Researcher: How does a binder grip a site of small nonpolar side chains and exposed loop backbone, bordered by an aromatic ring and a positive charge? The target is a cystatin domain-containing protein from Diphyllobothriidae.

Target sequence: MMCGAAGNARPPSEEEKQLLLSPVSAHLERHLGSPPHPVDIVEVRTQCVAGTNYFLKVTHSDGKVCHVRAFRALPCNGGNVEVVKVVEKSGLGEPLEYF

Starting minibinder, 94 residues: QDFLDLSFEEQIKYADENYEELKEIMREIAEEGKLAEASDYFAALPGSPKVSSEEDLKEIVDIVYIAYEKAGINIGFDKMFEYLKKYWEDYRNQ

Predicted complex (target, then binder):
């Protein structure tokens, strides 16, 4: 069980994809100034905070790679996801780390 | 924010050495409604040896509660404490 430190990198669950794809895609579109499709989350690490931090390895725009940090508040009447940071990467080989 | 730029291990050591100062910084961030930022402090502060009881944890959770309230997210204190206590207990059992 992860507690404080970011957990091991792994593929996202279906629930995580459903939670994260929309806010990540919307943020990337604003970041890029154009649609980022196709967008795929290929790896995730999570960190227990006063909510959940997600560190995501994301492919977009037919082969580009970025790492995305997002925060989800504790479960209540509708959890919100906030994209906190995006870092463009040179490729899939860059390990997903805390940032 | 130099603290949050540290590795998690370095954050734990720093929190042990500067517990009260970091708690006050977290409170200032929480009062500004910066929930995601305040929440990052929760990852390291409960890992300090200074947090040895539920009463110690409650002090930190009180600060988290401020951040949620200021961010406009309505979650009751008891429910919040239940969630965050579970994370704290998991940490202590590593």
């Amino acid at each position: 069980m992860m507690c404080g430190a970011a957990g091991n990198a792994r593929p996202p669950s279906e629930e995580e994809k459903q939670l994260l794809l929309s806010p990540v895609s919307a943020h990337l579109e604003r970041h890029l100034g154009s649609p980022p499709h196709p967008v795929d989350i290929v790896e995730v690490r999570t960190q227990c905070v006063a909510g959940t931090n997600y560190f995501l390895k994301v492919t977009h725009s037919d082969g580009k790679v970025c790492h995305v940090r997002a925060f989800r508040a504790l479960p209540c009447n509708g959890g919100n996801v906030e994209v906190v940071k995006v870092v463009e990467k040179s490729g899939l080989g860059e390990p997903l780390e805390y940032f | 924010q130099d603290f949050l730029d540290l590795s998690f291990e370095e954050q734990i050591k720093y929190a042990d050495e500067n517990y009260e100062e970091l708690k006050e910084i977290m409170r200032e961030i929480a009062e500004e409604g910066k929930l995601a930022e305040a929440s990052d402090y929760f990852a390291a502060l409960p890992g300090s040896p200074k947090v040895s009881s539920e009463e110690d944890l409650k002090e930190i959770v009180d600060i988290v509660y401020i951040a949620y309230e200021k961010a406009g997210i309505n979650i009751g204190f008891d429910k919040m404490f239940e969630y965050l206590k579970k994370y704290w207990e998991d940490y202590r059992n590593q």

Modeller: It starts with helices 3, 4 and 5 gathered around the target loops bearing Val49, Ala50 and Leu74. Helix 3 also meets target Phe71 and Arg69, while helix 1 reaches the target's N-terminal segment. All structures and binding effects here are model predictions, and experiments might show otherwise.

Researcher: Judge the binder mutant Y68R+Y87F: does binding drop?

Modeller: Yes, predicted binding drops sharply. In the starting design, binder Tyr68 hydrogen-bonds to the backbone of target Ala50 and Leu74, and binder Tyr87 rests on target Cys48. The mutant cannot be placed reliably, so its contacts are unknown. The start remains our reference, the design each new mutant builds on.

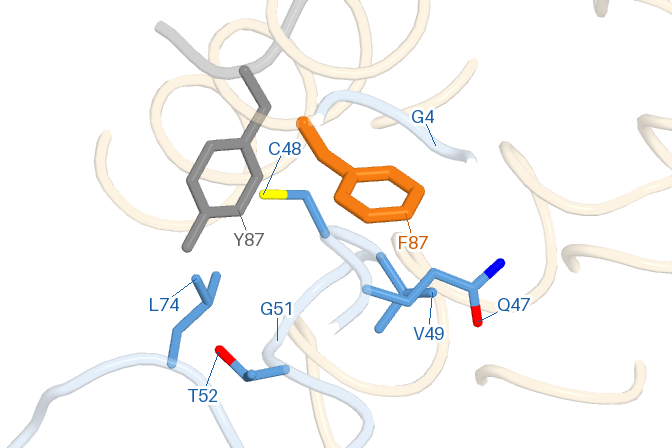
Y87F, overlaid on the earlier pose near target Cys48 and Val49, with the old side chain gray, the new orange and target residues blue. Here and below, any dashes link polar atoms that lie close in one sampled model; the discussion ignores those that don't recur across predictions.

Researcher: Relative to the reference, is Y87R tighter or looser?

Modeller: Tighter, by prediction, and it becomes the reference. Arg87 on helix 5 keeps the contact with target Cys48 and adds a hydrogen bond to target Val49's backbone. A polar, nonaromatic side chain may suit this exposed backbone better than a ring.

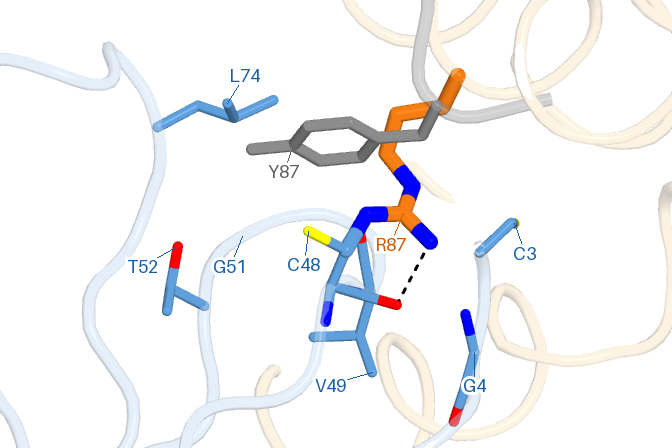
Y87R beside target Cys48, Val49 and Gly51.

Researcher: Does P46M+M80L retain, exceed or fall short of the reference's binding?

Modeller: It is predicted to exceed it by far, and both substitutions carry forward. Binder position 46 has no lasting target contact before or after, and position 80 only grazes target Leu74. Elsewhere, binder Ala43 replaces Phe42 against target Val49, and binder Ile73 reaches target Asn80. Removing proline may let helix 3 settle differently, but direct contacts don't explain the gain.

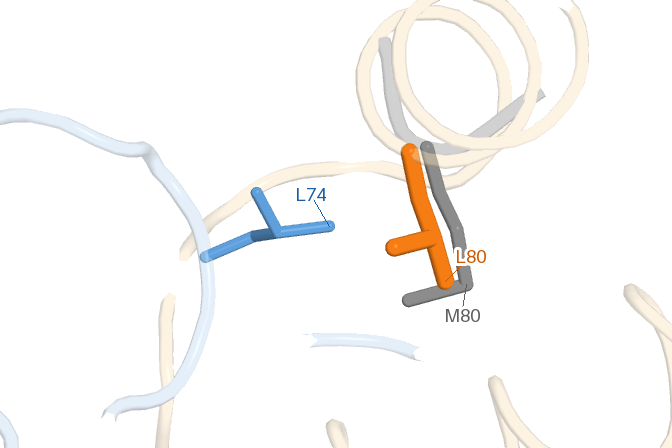
M80L near target Leu74.

Researcher: Describe the binding consequence of A36L+Y91F.

Modeller: Decline, predicted to be large. Binder Leu36 keeps alanine's contact with target Phe71 and adds Val84, while binder position 91 stays on target Cys3. Binder Ile73 loses target Asn80. Extra bulk may push helix 3 off the target's strands, though the substitutions aren't separated.

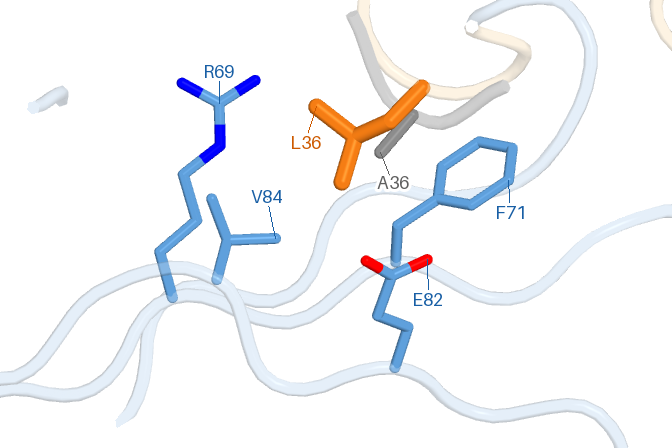
A36L beside target Phe71 and Val84.

Researcher: What happens to binding with S39W+I75W+Q94N?

Modeller: It is expected to fall steeply, and no trustworthy pose emerges. In the reference, binder Ser39 nestles among target Val49, Ala50 and Phe71, hydrogen-bonding to Ala50's backbone. Binder Ile75 lies against target Leu74 and Pro75, and binder Gln94 bonds to target Cys3's backbone. Tryptophan plausibly overfills the serine's niche, but the other substitutions may contribute.

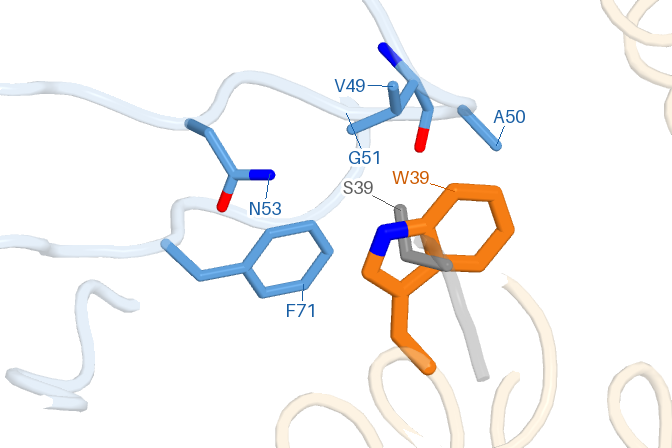
S39W among target Val49, Ala50 and Phe71.

Researcher: Is the binder improved by Y14L+I25E+Y83I?

Modeller: It appears so in the predictions, and this becomes the reference. Binder positions 14 and 25 form no persistent target contact either way. On helix 5, Tyr83 spans target Leu74, Pro75 and Cys76, whereas Ile83 meets only Leu74. Binder Phe8 gains target Tyr98, while binder Ile75 and Leu84 lose target Pro75 and Leu74, respectively. No single substitution can take the credit.

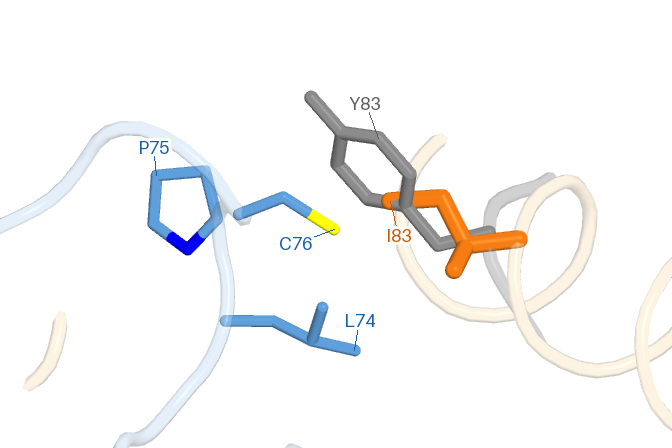
Y83I beside target Leu74, Pro75 and Cys76.

Researcher: Judge F8Y+L35H+Y68I: does binding drop?

Modeller: Yes, computed binding drops a long way. Binder Ile68 gives up tyrosine's hydrogen bonds to the target backbone and meets target Asn77 instead. Binder Tyr8 loses target Tyr98, while binder His35 keeps target Phe71 and adds Ala73. The lost hydrogen bonds are a plausible cause, though not isolated here.

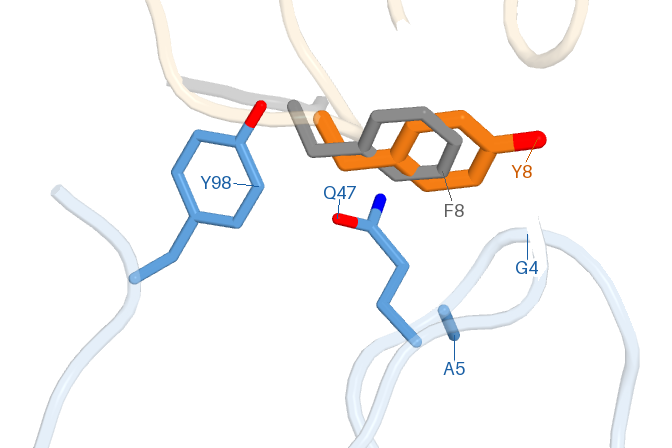
F8Y near target Gly4, Ala5 and Tyr98.

Researcher: Is L6A+M46A+L84F tighter or looser than the reference?

Modeller: Looser, as modelled. Binder positions 6 and 46 only skim the target before and after. Phe84 on helix 5 keeps target Ala50 and adds Leu74, but binder Arg87 loses a hydrogen bond to target Gly51's backbone. The ring may crowd the loop, or the alanines may weaken the binder's own packing.

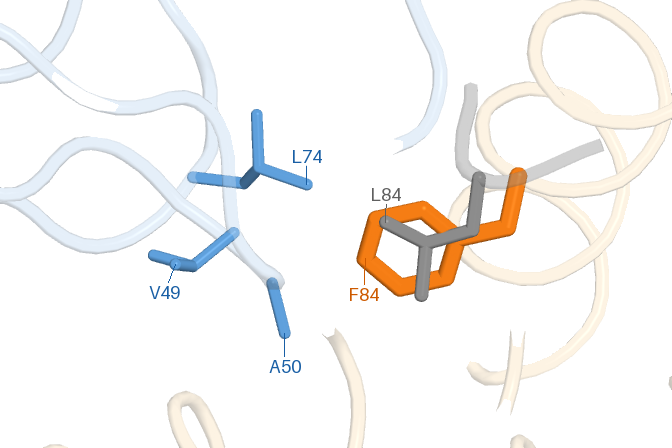
L84F beside target Ala50 and Leu74.

Researcher: Does L35F+I75L retain, exceed or fall short of the reference?

Modeller: It falls short in predicted binding. Binder Phe35 adds target Ala73 to the existing Phe71 contact. In the binder's loop, position 75 shifts from target Leu74 to Pro75, and binder Ile73 leaves target Asn80. Both substitutions stay hydrophobic, which suggests that shape matters here.

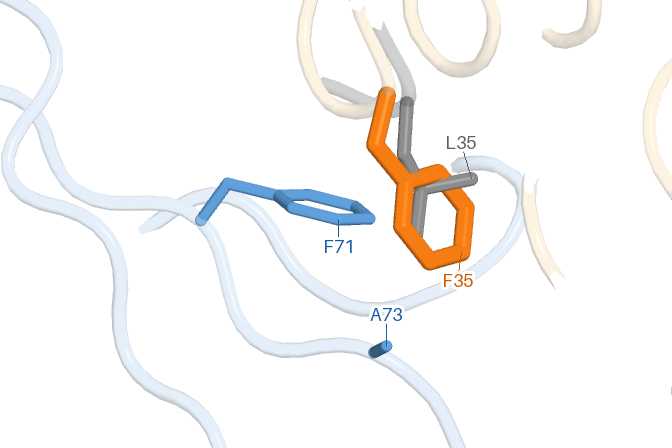
L35F beside target Phe71 and Ala73.

Researcher: Give a verdict on the effect of Y68I alone.

Modeller: Decline, and a steep one by prediction. Tyr68 on helix 4 lies against target Ala73 and Leu74 and bridges two target loops through backbone hydrogen bonds to Ala50 and Leu74. Isoleucine, shorter and lacking a hydroxyl, merely brushes Leu74. This isolates the position's importance, probably a matter of both reach and hydrogen bonding.

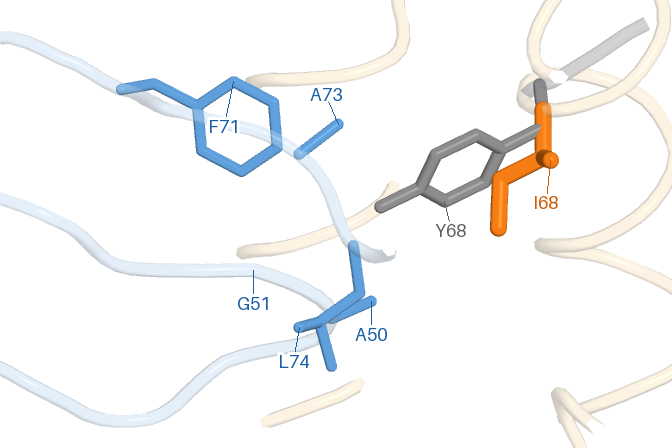
Y68I near target Ala50, Ala73 and Leu74.

Researcher: What happens to binding with D40N+R87Y?

Modeller: It is expected to go down. Binder Asn40 still hydrogen-bonds to target Asn53, but aspartate's salt bridge with target Arg69 becomes an ordinary hydrogen bond. Binder Tyr87 lies against target Cys3, Cys48 and Val49 without arginine's backbone bonds. Either the lost charge pairing or the restored ring could be responsible.

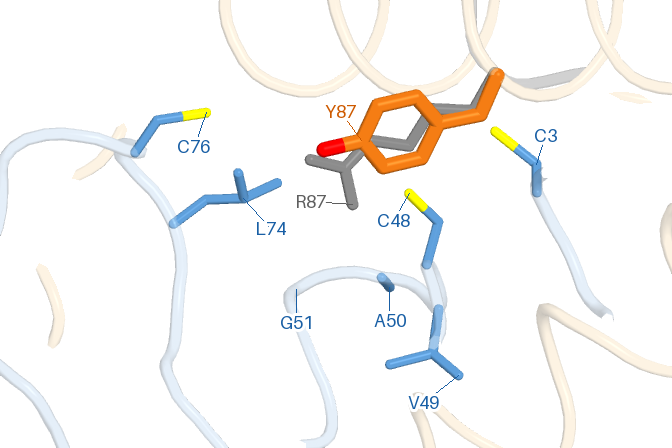
R87Y beside target Cys3, Cys48 and Val49.

Researcher: Is the binder improved by F8M+L84D+R87H?

Modeller: It appears not; predicted binding worsens greatly. Binder Leu84 sits against target Ala50, whereas Asp84 hardly reaches it. Binder Met8 loses target Ala5, and binder His87 retains only target Cys48. A carboxylate beside a nonpolar loop is probably costly, though all three substitutions shed contacts.

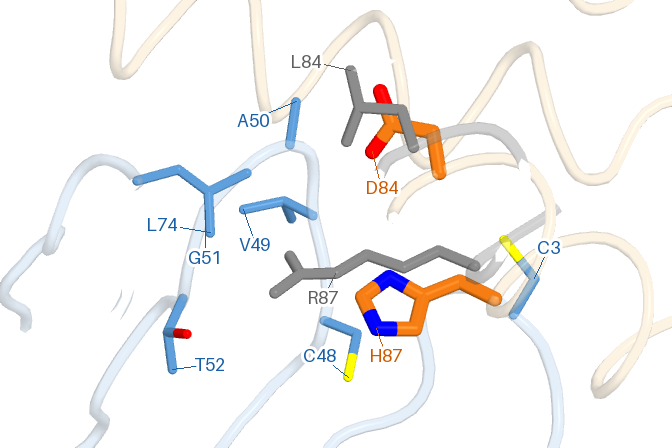
L84D+R87H near target Cys48, Val49 and Ala50.

Researcher: Judge Y91H: does binding drop?

Modeller: No, modelled binding holds about steady, and the reference keeps Tyr91. Either ring on helix 5 makes only glancing contact with target Cys3, so there seems little to lose.

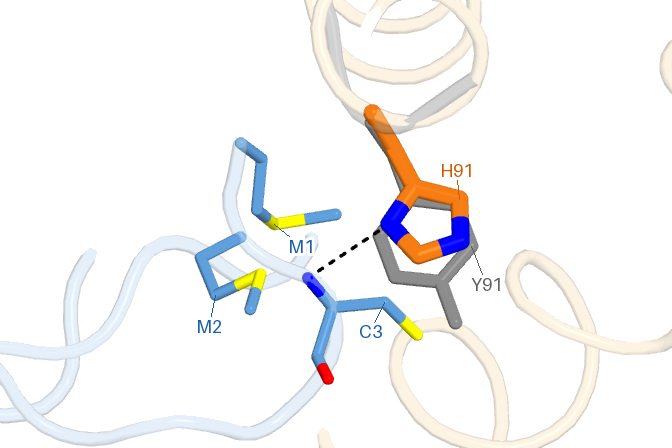
Y91H near target Met1, Met2 and Cys3.

Researcher: Is F8T+L35I a tighter or a looser binder?

Modeller: Looser, according to the prediction. Phe8 on helix 1 covers target Gly4, Ala5 and Tyr98, whereas threonine meets target Met1 and Met2. Binder Gln11 also loses its hydrogen bond to target Tyr98. Binder Ile35 stays on target Phe71, so the missing ring is the likelier cause, though unproven.

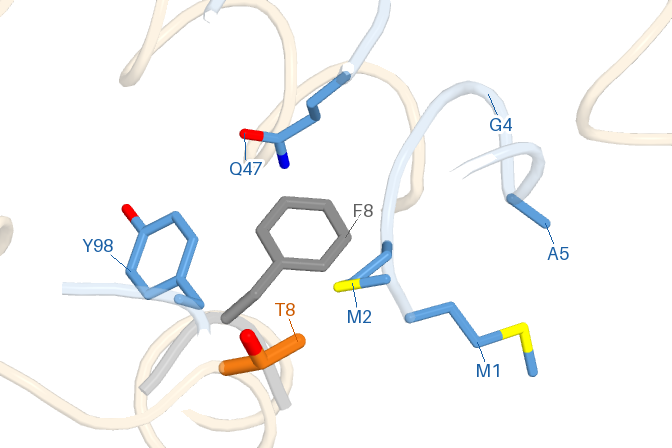
F8T near target Met1, Met2, Gly4 and Tyr98.

Researcher: Does A43M+Y91R retain, exceed or fall short of the reference?

Modeller: Its computed binding falls short. Met43 on helix 3 keeps alanine's contact with target Val49 and extends to Cys48, while binder Arg91 loses tyrosine's faint touch on target Cys3. Methionine may be too bulky here, but the contacts don't settle it.

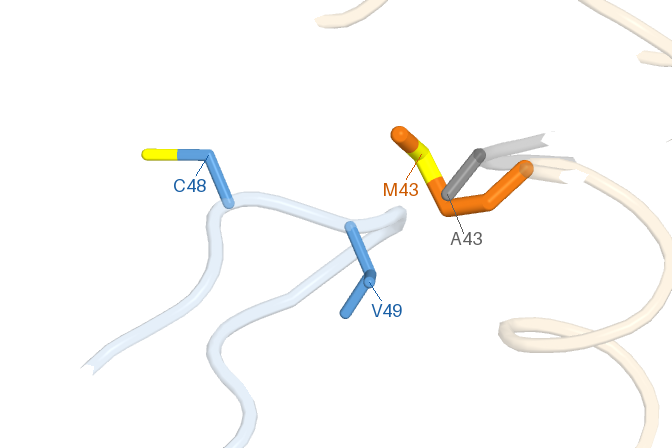
A43M beside target Cys48 and Val49.

Researcher: Describe the binding consequence of R87N.

Modeller: None, or nearly none, is predicted, and the reference keeps Arg87. Asparagine stays on target Cys48 but loses target Cys3 and the backbone bonds to target Val49 and Gly51. Those bonds therefore seem dispensable, and arginine's earlier gain may owe more to replacing tyrosine with a polar, nonaromatic residue.

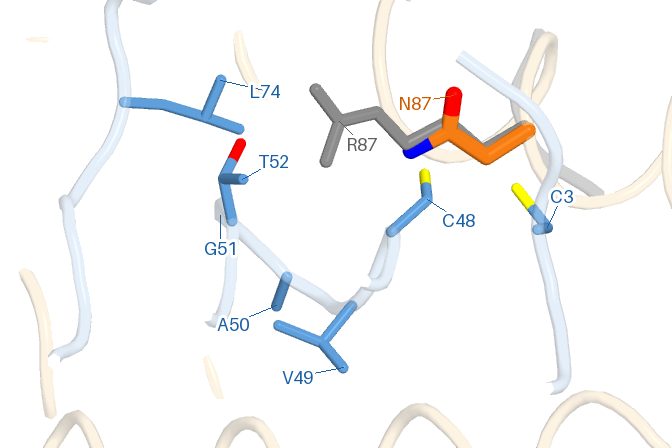
R87N near target Cys48, Val49 and Gly51.

Researcher: What happens to binding with L6Y+Y68I+R87K?

Modeller: It is expected to go down heavily. Binder Ile68 has no stable hold on the target, binder Lys87 retains only target Cys3, and binder position 6 still just grazes target Tyr98. Since Y68I alone causes a large decline, it could account for this one.

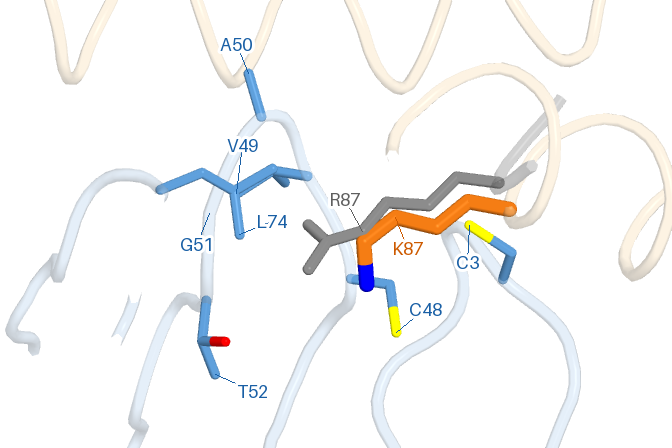
R87K near target Cys3, Cys48 and Val49.

Researcher: Is the binder improved by D40E+Y91K+Q94L?

Modeller: It appears not; modelled binding is far weaker. Binder Glu40 keeps the salt bridge with target Arg69 but hydrogen-bonds to target Tyr98 instead of Asn53. Binder Leu94 trades a bond to target Cys3's backbone for contact with Met2, and binder position 91 stays peripheral. Keeping the charge pair is apparently not enough to protect this combination.

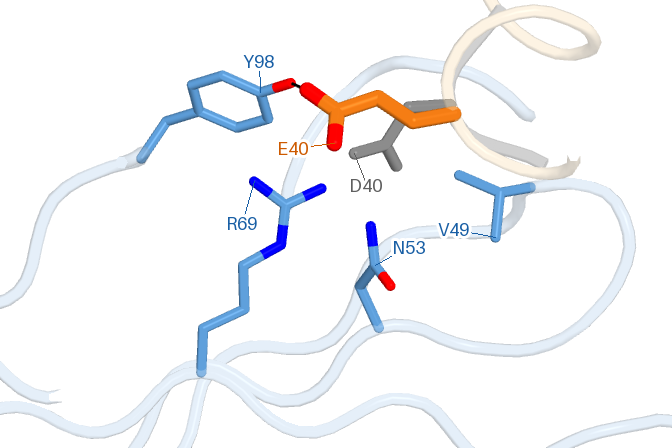
D40E beside target Asn53, Arg69 and Tyr98.

Researcher: Which design comes out best overall?

Modeller: The one carrying Y14L+I25E+P46M+M80L+Y83I+Y87R. It is predicted to bind far better than the start, with a confidently modelled interface.

Final sequence: QDFLDLSFEEQIKLADENYEELKEEMREIAEEGKLAEASDYFAALMGSPKVSSEEDLKEIVDIVYIAYEKAGINIGFDKLFEILKKRWEDYRNQ

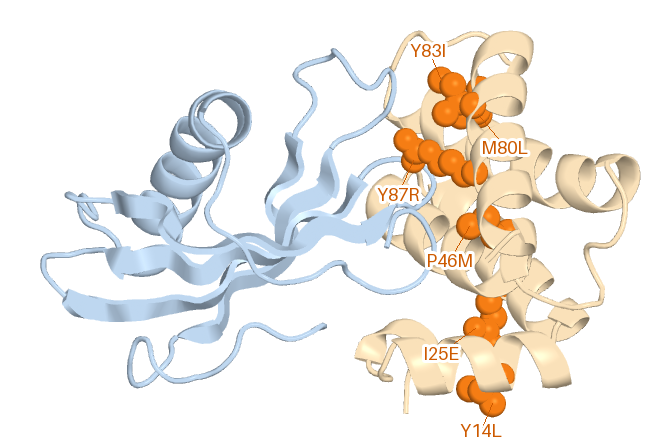
The final complex, with the target pale blue, the binder pale orange and side chains that differ from the start as orange spheres.

Researcher: What does this target want from a binder?

Modeller: The predictions most clearly favor tyrosine at binder position 68, bridging the backbone of target Ala50 and Leu74. At binder position 87 they favor a polar, nonaromatic side chain, with arginine and asparagine about equal.

The other preferences come from combined substitutions and are less certain. Helix 3 does best with small Ala36, Ser39 and Ala43 facing target Phe71 and Val49, Leu35 against target Phe71, and Asp40 engaging target Asn53 and Arg69. Aliphatic binder residues Ile75, Ile83 and Leu84 suit target Leu74 and Ala50, while binder Phe8 covers target Gly4, Ala5 and Tyr98. Binder Met46 and Leu80 are favored as a pair despite little direct contact.

The predictions discourage replacing binder Tyr68, enlarging the small residues of helix 3, or placing a carboxylate against the target's nonpolar loop. They also caution against adding bulk just to gain contacts, since several mutants with side chains that reach more of the target fare worse.